Designing a minibinder for a Thermoprotei metallopeptidase-like protein

How can a small helical protein cover a greasy patch while also satisfying the charges and backbone groups along its rim? That is the problem posed by this site on a putative phage metallopeptidase domain-containing protein from Thermoprotei. No binder here was made or tested; all structures and outcomes are computed.

Target sequence: MIKYVRSRDGEDLLRDIVIILGLDYINLDRVRVVYSYGAKSKAIARIWAVPKIVIETFNLEPLYVIELVSERFDRLSNEDKIKVMIHEILHIPYKFSGGLRAHGRKVNSREVNKLYKKYIKLKEKRI

Starting binder sequence: NKELEKELKELAAQLKESYEKNGNKYTDETYEILKQFAEVLAKIEKDPEAAEAYKMIFKLLMEQ

The two are predicted to dock like this:
């Protein structure tokens, strides 16, 4: 059985990344971060979206949950934690329209590394 | 899969009916239907852990 716990640290990191990189299309009130315990997945993190059919049925704003798989995520370096979070953020489509962007041209390690370098550069200026 | 997609559409109709019947509010009845929705989604995605994740995200919706 998988246990989910709200990740305040993960939500702080998400906010920091979104603000520093200027990802203005992301509604931070509608993206949550959780730790999971007991997941059997080999993934380090996963992102879940309320399906569009549910959004349309209830006339909702999109809602996303980033799951940090504690057994794999907690042992990462700070650099790798930031990169993993950026990767999950890249799955959120422009205009915050619902659904998930697939891996490919916009969601890949090259884009993650590019955004990570930008994040670090901009964060140094703020300090 | 056509059968799973048909089941998903039927559950969406049940969700809409339940929501409207209860004054456009989330209820325990609505959540029971959402749990069934989560199980079908997990089958479509071929990811057995997805059902628990969708149940978790649907519970968060009810808390809004």
């Amino acid at each position: 059985m998988i246990k989910y716990v709200r990740s305040r640290d993960g939500e702080d990191l998400l906010r920091d990344i979104v603000i520093i990189l200027g990802l203005d299309y992301i509604n931070l009130d509608r993206v949550r971060v959780v730790y999971s315990y007991g997941a059997k997945s080999k993934a380090i993190a996963r992102i879940w979206a309320v399906p569009k059919i549910v959004i349309e049925t209830f006339n909702l704003e999109p809602l996303y949950v980033i799951e940090l798989v504690s057994e794999r995520f907690d042992r990462l370096s700070n650099e790798d934690k930031i990169k993993v979070m950026i990767h999950e953020i890249l799955h959120i489509p422009y205009k915050f329209s619902g659904g998930l962007r697939a891996h490919g041209r916009k969601v890949n390690s090259r884009e993650v590394n590019k955004l990570y370098k930008k994040y670090i550069k901009l964060k140094e200026k703020r300090i | 899969n056509k059968e799973l997609e048909k089941e998903l559409k039927e559950l969406a109709a049940q969700l809409k009916e339940s929501y409207e019947k209860n004054g456009n509010k989330y209820t325990d009845e609505t959540y029971e239907i959402l749990k069934q929705f989560a199980e079908v989604l997990a089958k479509i995605e071929k990811d057995p852990e997805a059902a628990e994740a969708y149940k978790m995200i649907f519970k968060l919706l009810m808390e809004q």

The binder has 64 residues in three helices. Helices 1 and 2 meet a target helix bearing Ile53, Val54, Thr57 and Phe58. Helix 3 lies across target Tyr4, Trp48 and Pro51 and reaches the polar rim at target Arg46. Each mutant is compared with the parent sequence, meaning the best design so far. Substitutions are always in the binder, and target residues are labelled as such.

Q: Lys16, in helix 1, grazes target Thr57. Does Lys16Arg loosen the binder's hold?

A: No, the predicted hold is about the same, and the parent sequence stays. Arginine rests more fully against Thr57 of the target, but exchanging one long cation for another apparently matters little.

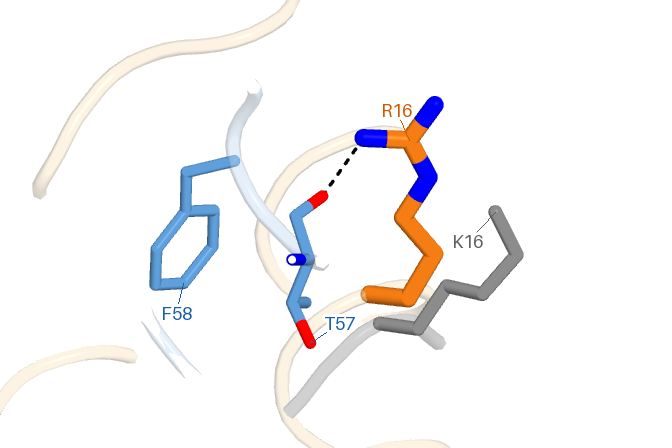
Lys16Arg, with the old side chain in gray, the new one in orange and target Thr57 and Phe58 in blue. In every panel, a dashed line is a polar contact in that particular model; only those that persist from model to model count as bonds in the text.

Q: Phe37, in helix 2, touches target Ile53 and Val54. In helix 3, Glu52 skims target Tyr4, and Leu60 skims target Leu63 and Val65. Does Phe37Met + Glu52Asp + Leu60Ile make the binder stick better?

A: Yes, predicted binding improves, and this becomes the parent sequence. Met37 keeps only target Val54, and Ile60 remains peripheral. Asp52 lies against target Ile2 and hydrogen-bonds to its backbone, while binder Leu8 and Lys16 settle onto the target helix. The shorter acid may place its carboxylate better, although no substitution is isolated.

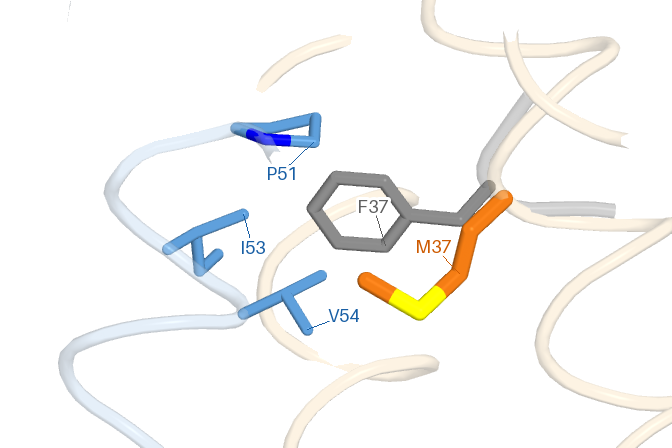
Phe37Met beside target Pro51, Ile53 and Val54.

Q: In helix 1, Ala12 touches target Ile53 and Tyr19 touches target Phe58; Asp52 bonds to target Ile2. Ala12Pro + Tyr19Phe + Asp52Arg: good idea or bad?

A: Neither, really. Modelled binding holds steady, and nothing is kept. Pro12 and Phe19 retain their partners. Arg52 gives up the backbone bond for a hydrogen bond to target Tyr4 and a salt bridge with target Glu67, perhaps an even trade.

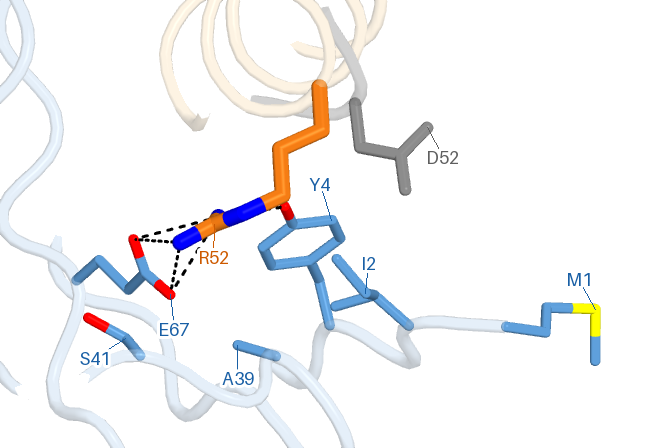
Asp52Arg with target residues including Ile2, Tyr4 and Glu67.

Q: In helix 1, Leu8 touches target Ile53 and Lys9 grazes it. In helix 3, Ala50 meets target Trp48, and Phe58 covers target Pro51 and Val54. If the parent sequence acquires Leu8Glu + Lys9Gln + Ala50Gly + Phe58Pro, which way does binding move?

A: Far downward, by prediction, so the mutant is dropped. No reliable bound arrangement emerges from which to read contacts. Glycine and proline probably destabilize helix 3, and nonpolar surface is lost too.

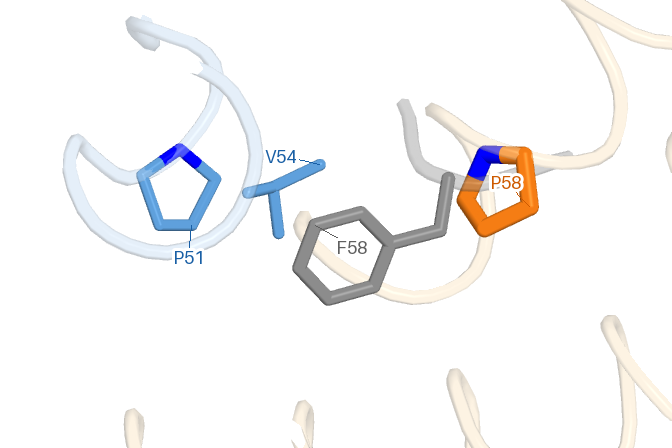
Phe58Pro with target Pro51 and Val54.

Q: Loop residue Tyr26 touches target Phe58, and Leu41 in helix 2 touches target Pro51. Ile60 skims target Arg32, Leu63 and Val65, and terminal Gln64 hydrogen-bonds to target Arg30. Does Tyr26Lys + Leu41Met + Ile60Ala + Gln64Tyr weaken the hold?

A: No, the computed hold hardly changes, and the parent sequence stands. Lys26 only grazes target Leu60, Met41 keeps its partner, and Ala60 meets target Arg32. Tyr64 lies against target Arg30 and Leu63 and bonds to the backbone of target Asp29. Gains and losses may cancel.

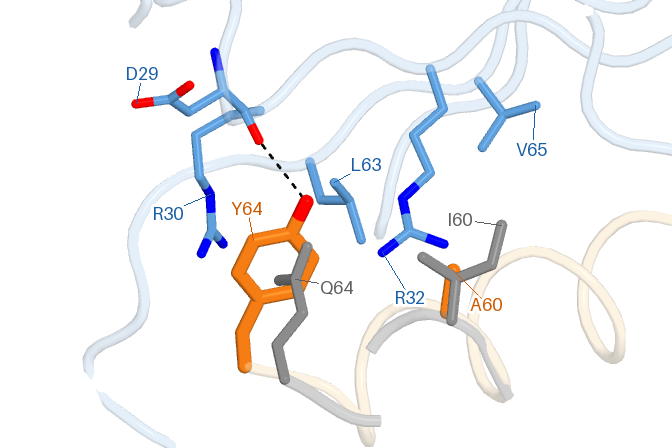
Gln64Tyr + Ile60Ala near target Asp29, Arg30, Arg32 and Leu63.

Q: Lys16 now rests against target Thr57. In this setting, does Lys16Arg improve binding?

A: No, predicted binding stays roughly level, so lysine remains. Arginine meets the same threonine, as does binder Leu15, and the two cations again seem interchangeable.

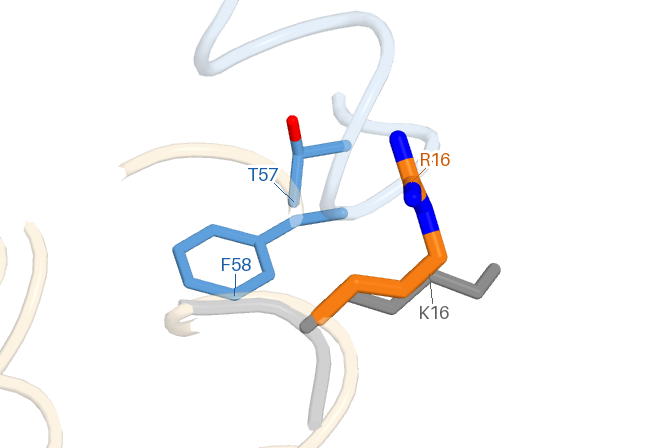
Lys16Arg beside target Thr57 and Phe58.

Q: Leu8 touches target Ile53, Ala50 touches target Trp48, and Asp52 bonds to target Ile2. Is Leu8Phe + Ala50Met + Asp52Glu a good idea or a bad one?

A: A bad one; predicted binding drops steeply, and it is discarded. Phe8 and Met50 keep their partners, but Glu52 loses the backbone bond and binder Leu41 leaves target Pro51. The longer acid may fit poorly, and methionine may crowd the target tryptophan.

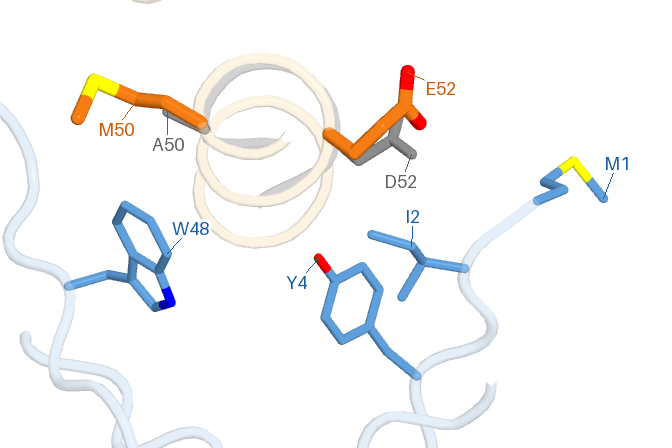
Asp52Glu + Ala50Met near target Ile2, Tyr4 and Trp48.

Q: Leu15, in helix 1, leans on target Phe58. Where would Leu15Ala send binding?

A: Upward, the prediction says, giving a new parent sequence. Ala15 still touches that ring, binder Leu34 now reaches it too, and binder Leu61 regains target Val50. This substitution alone earns the credit, possibly because a smaller side chain lets its neighbours settle closer.

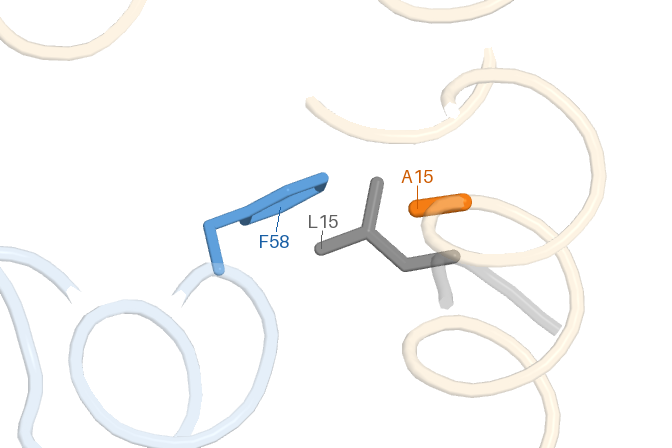
Leu15Ala beside target Phe58.

Q: Tyr26 touches target Phe58, Ala50 touches target Trp48, and Met56 in helix 3 spans target Tyr4 and Val65. Does Tyr26Lys + Ala50Phe + Met56Phe reduce the hold?

A: Yes, the modelled hold is reduced, and the mutant is set aside. Lys26 leaves its aromatic partner, and Phe56 exchanges target Val65 for Val34. Phe50 touches target Trp48 while binder Tyr54 loses it, suggesting that bulk at position 50 displaces a neighbour.

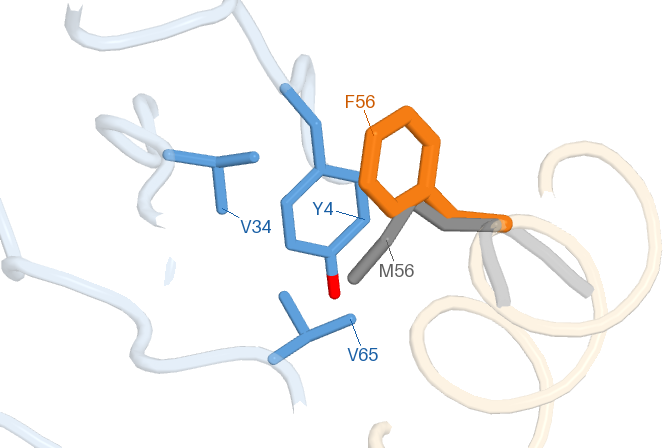
Met56Phe among target Tyr4, Val34 and Val65.

Q: Glu49, in helix 3, forms a salt bridge with target Arg46 and hydrogen-bonds to the backbone of target Lys40 and Ser41. Tyr19 touches target Phe58, Ile60 is peripheral, and Leu61 meets target Val50, Leu60 and Leu63. Does Tyr19Arg + Glu49Ser + Ile60Leu + Leu61Tyr make the binder stick better?

A: No, predicted binding worsens, and the parent sequence stays. Arg19 keeps its partner, Leu60 meets target Arg6 and Arg32, and Tyr61 shifts to bond with the target backbone at Arg30, Arg32 and Tyr64. Ser49 manages only a hydrogen bond to target Arg46. Losing the glutamate's charge and reach may outweigh the new contacts.

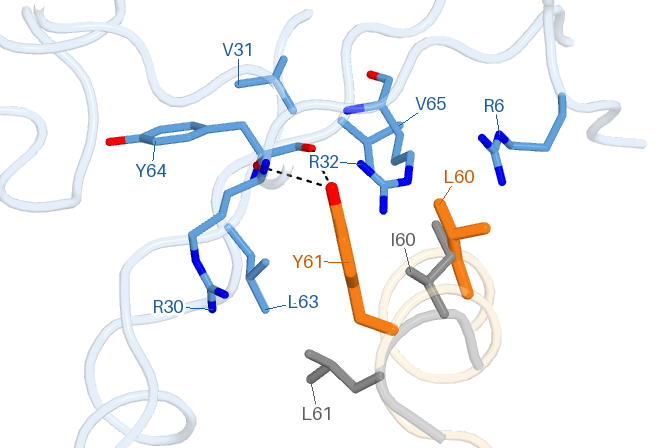
Leu61Tyr + Ile60Leu near target Arg6, Arg30, Arg32 and Tyr64.

Q: Along helix 3, Ala50, Tyr54 and Ile57 all touch target Trp48, while Tyr54 and Phe58 share target Pro51. Ala50Ile + Tyr54Val + Ile57Trp + Phe58Ile: good or bad for binding?

A: Bad; computed binding falls sharply, and nothing carries forward. Ile50 keeps its partner and Trp57 spreads over the target from Trp48 to Pro51, but Val54 and Ile58 make no lasting contact. Binder Ala53 also loses its backbone hydrogen bond to target Tyr4. Short, branched side chains probably cannot replace the rings.

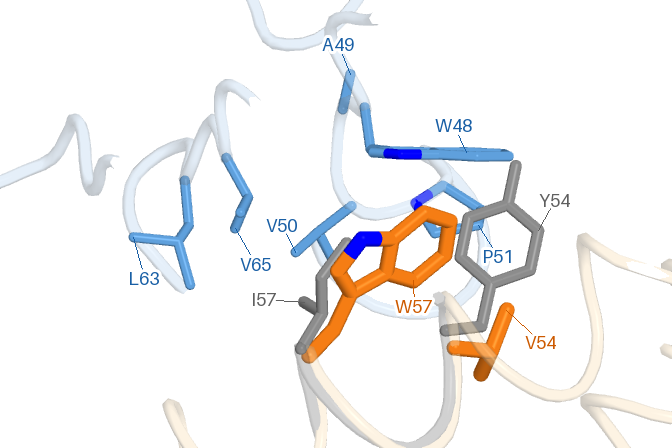
Ile57Trp + Tyr54Val near target Trp48, Val50, Pro51 and Val65.

Q: Ala12 and Ala15 touch target Ile53 and Phe58, respectively. Binder Phe58 covers target Pro51 and Val54, and Leu61 meets target Val50, Leu60 and Leu63. Which way would Ala12Ile + Ala15Val + Phe58Leu + Leu61Trp move binding?

A: A long way down, as modelled, so it is rejected. Ile12 adds target Thr57, Val15 keeps its partner, and Trp61 makes broad contact, bonding to the backbone of target Glu61. Leu58, however, scarcely reaches the target. The missing ring and the extra bulk elsewhere may both disturb the fit.

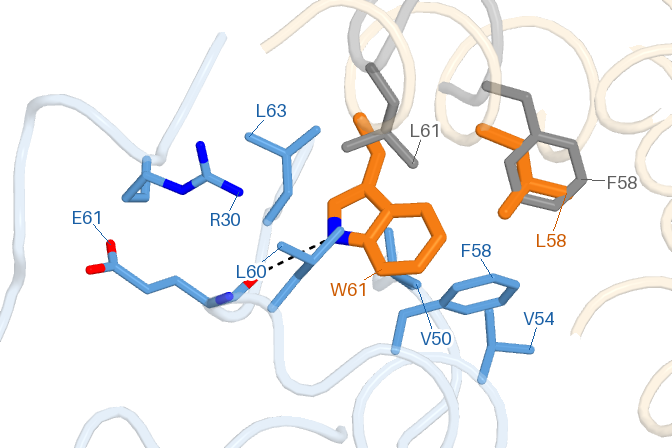
Leu61Trp + Phe58Leu near target Val50, Val54, Phe58 and Glu61.

Q: Leu41, Tyr54 and Phe58 surround target Pro51, while Ala50 and Tyr54 touch target Trp48. Does Leu41Trp + Ala50Val + Tyr54Leu + Phe58Leu loosen the hold?

A: Yes, a weaker hold is expected, and the parent sequence remains. Trp41 and Val50 keep their partners, but Leu54 loses target Trp48 and Leu58 loses target Pro51. Each ring spans neighbouring target residues in a way that leucine apparently cannot.

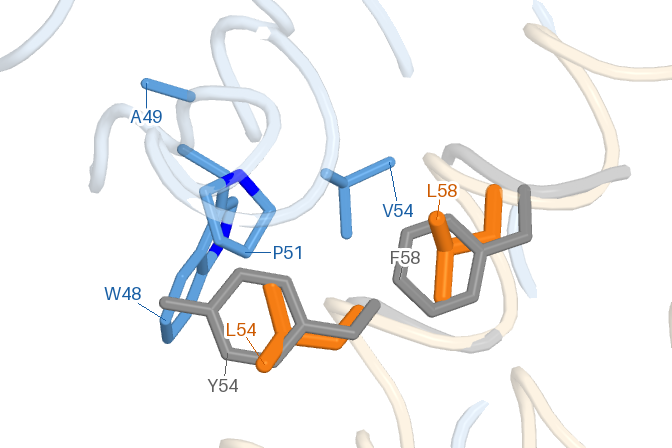
Tyr54Leu + Phe58Leu near target Trp48, Pro51 and Val54.

Q: Tyr19 and Tyr26 touch target Phe58, loop residue Asp47 forms a salt bridge with target Arg46, and Met56 spans target Tyr4 and Val65. Does Tyr19Glu + Tyr26Trp + Asp47Gly + Met56Ile help the binder stick?

A: No, predicted binding stays about where it is, and the mutant is not adopted. Glu19 keeps its partner and Trp26 adds target Leu60, while Gly47 loses the salt bridge and Ile56 retains only target Tyr4. That bridge may be dispensable, or the larger ring may compensate.

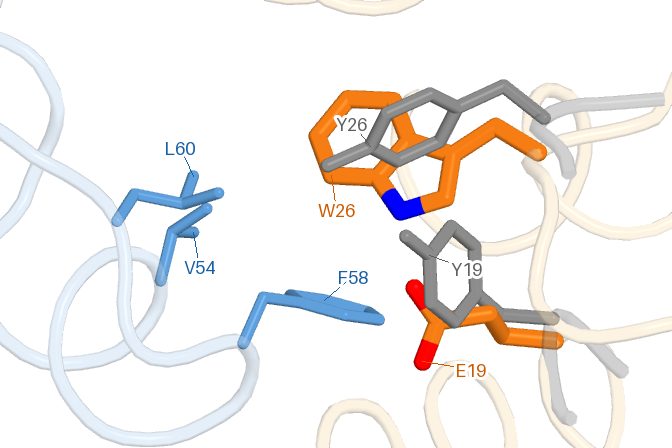
Tyr26Trp + Tyr19Glu near target Val54, Phe58 and Leu60.

Q: Asp28, in helix 2, has no persistent partner on the target. Asp28Glu: good idea or bad?

A: Neither. Computed binding holds steady, and aspartate stays. Glutamate finds no partner either, which probably explains the indifference.

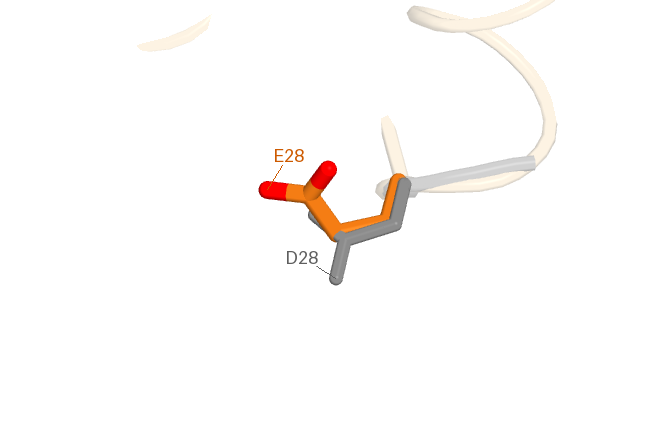
Asp28Glu, with no target residue near enough to draw.

Q: Ala12 touches target Ile53, Glu49 bonds to target Lys40, Ser41 and Arg46, and Ala50 touches target Trp48. With Ala12Arg + Glu49Tyr + Ala50Ser, where does binding go?

A: Downward, by prediction, so the parent sequence stands. Arg12 adds target Thr57 and Ser50 keeps its partner. Tyr49 touches target Lys40 and Ser41 but forms none of the glutamate's bonds, and binder Asp52 and Ala53 lose their hydrogen bonds too. The missing carboxylate is a plausible cause.

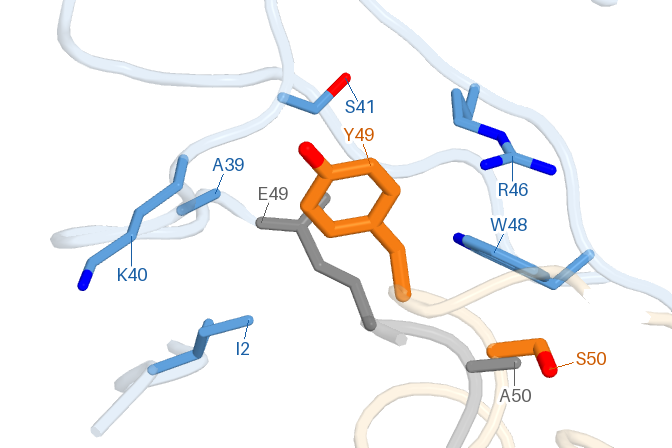
Glu49Tyr + Ala50Ser near target Lys40, Ser41, Arg46 and Trp48.

Q: Leu34, in helix 2, rests on target Phe58. Does Leu34Met reduce the hold?

A: No, the predicted hold is essentially unaffected, and the substitution is not kept. Met34 meets the same ring, although binder Ala15 slips off it. These similarly sized nonpolar side chains seem to do the same job.

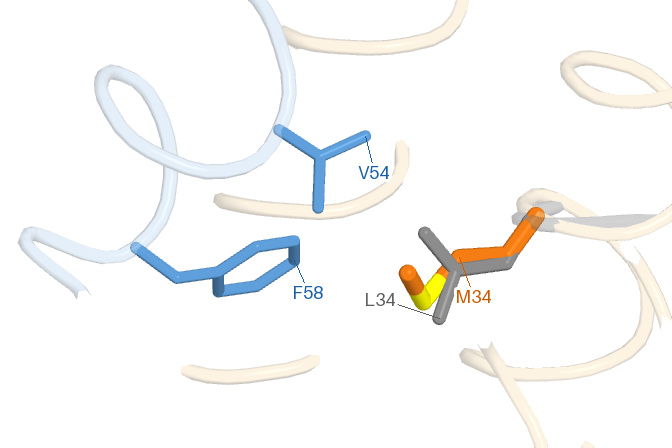
Leu34Met beside target Val54 and Phe58.

Q: Lys16 touches target Thr57, Tyr26 and Leu34 touch target Phe58, and Met56 spans target Tyr4 and Val65. Does Lys16Tyr + Tyr26Phe + Leu34Met + Met56Leu make the binder stick better?

A: Yes, predicted binding improves, and all four are kept. Tyr16 adds target Phe58, Phe26 adds target Leu60, and Met34 adds target Val54, while Leu56 lies on target Tyr4 and Val34. Fuller nonpolar coverage of the target helix is a likely reason. Leu34Met alone is neutral, so the gain seems to need at least one of the others.

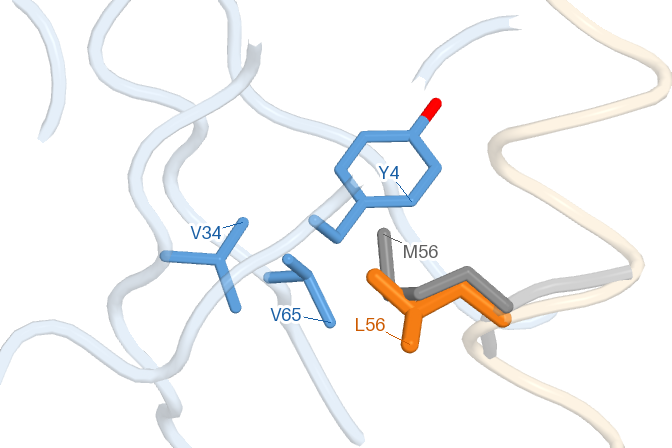
Met56Leu among target Tyr4, Val34 and Val65.

This last mutant is the best design overall, with a confidently modelled interface and far better predicted binding than the start. It carries Leu15Ala + Lys16Tyr + Tyr26Phe + Leu34Met + Phe37Met + Glu52Asp + Met56Leu + Leu60Ile.

Final binder sequence: NKELEKELKELAAQAYESYEKNGNKFTDETYEIMKQMAEVLAKIEKDPEAADAYKLIFKILMEQ

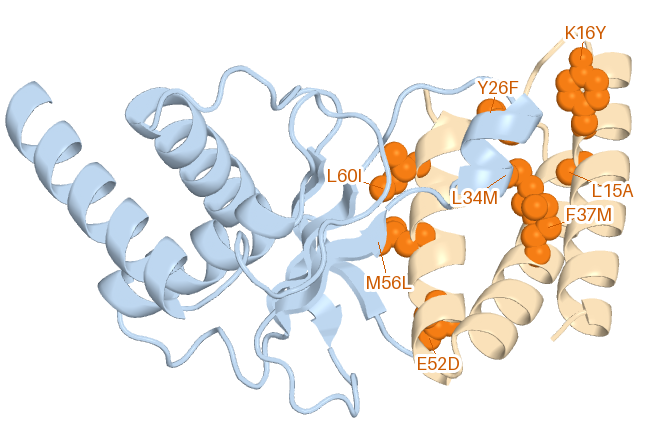
The final complex, with the target in pale blue, the binder in pale orange and side chains that differ from the start as orange spheres.

What does this target want from a binder? The predictions favor a helix 3 with small Ala50 against target Trp48, aromatic Tyr54 and Phe58 around target Pro51, and aliphatic Ile57 and Leu61 alongside. At the polar rim, they favor Glu49 linking target Arg46 to the nearby loop backbone, with Asp52 and Ala53 hydrogen-bonding to target Ile2 and Tyr4. Around target Phe58, they favor alanine at binder position 15, rings at 16 and 26, and leucine or methionine at 34.

The predictions argue against replacing binder Glu49, Ala50, Tyr54 or Phe58, or putting large rings at binder positions 57 and 61. Every mutant that does so loses predicted binding, although each carries other substitutions, so the blame is inferred. In these models, extra contacts elsewhere do not make up for disturbing the fit of helix 3.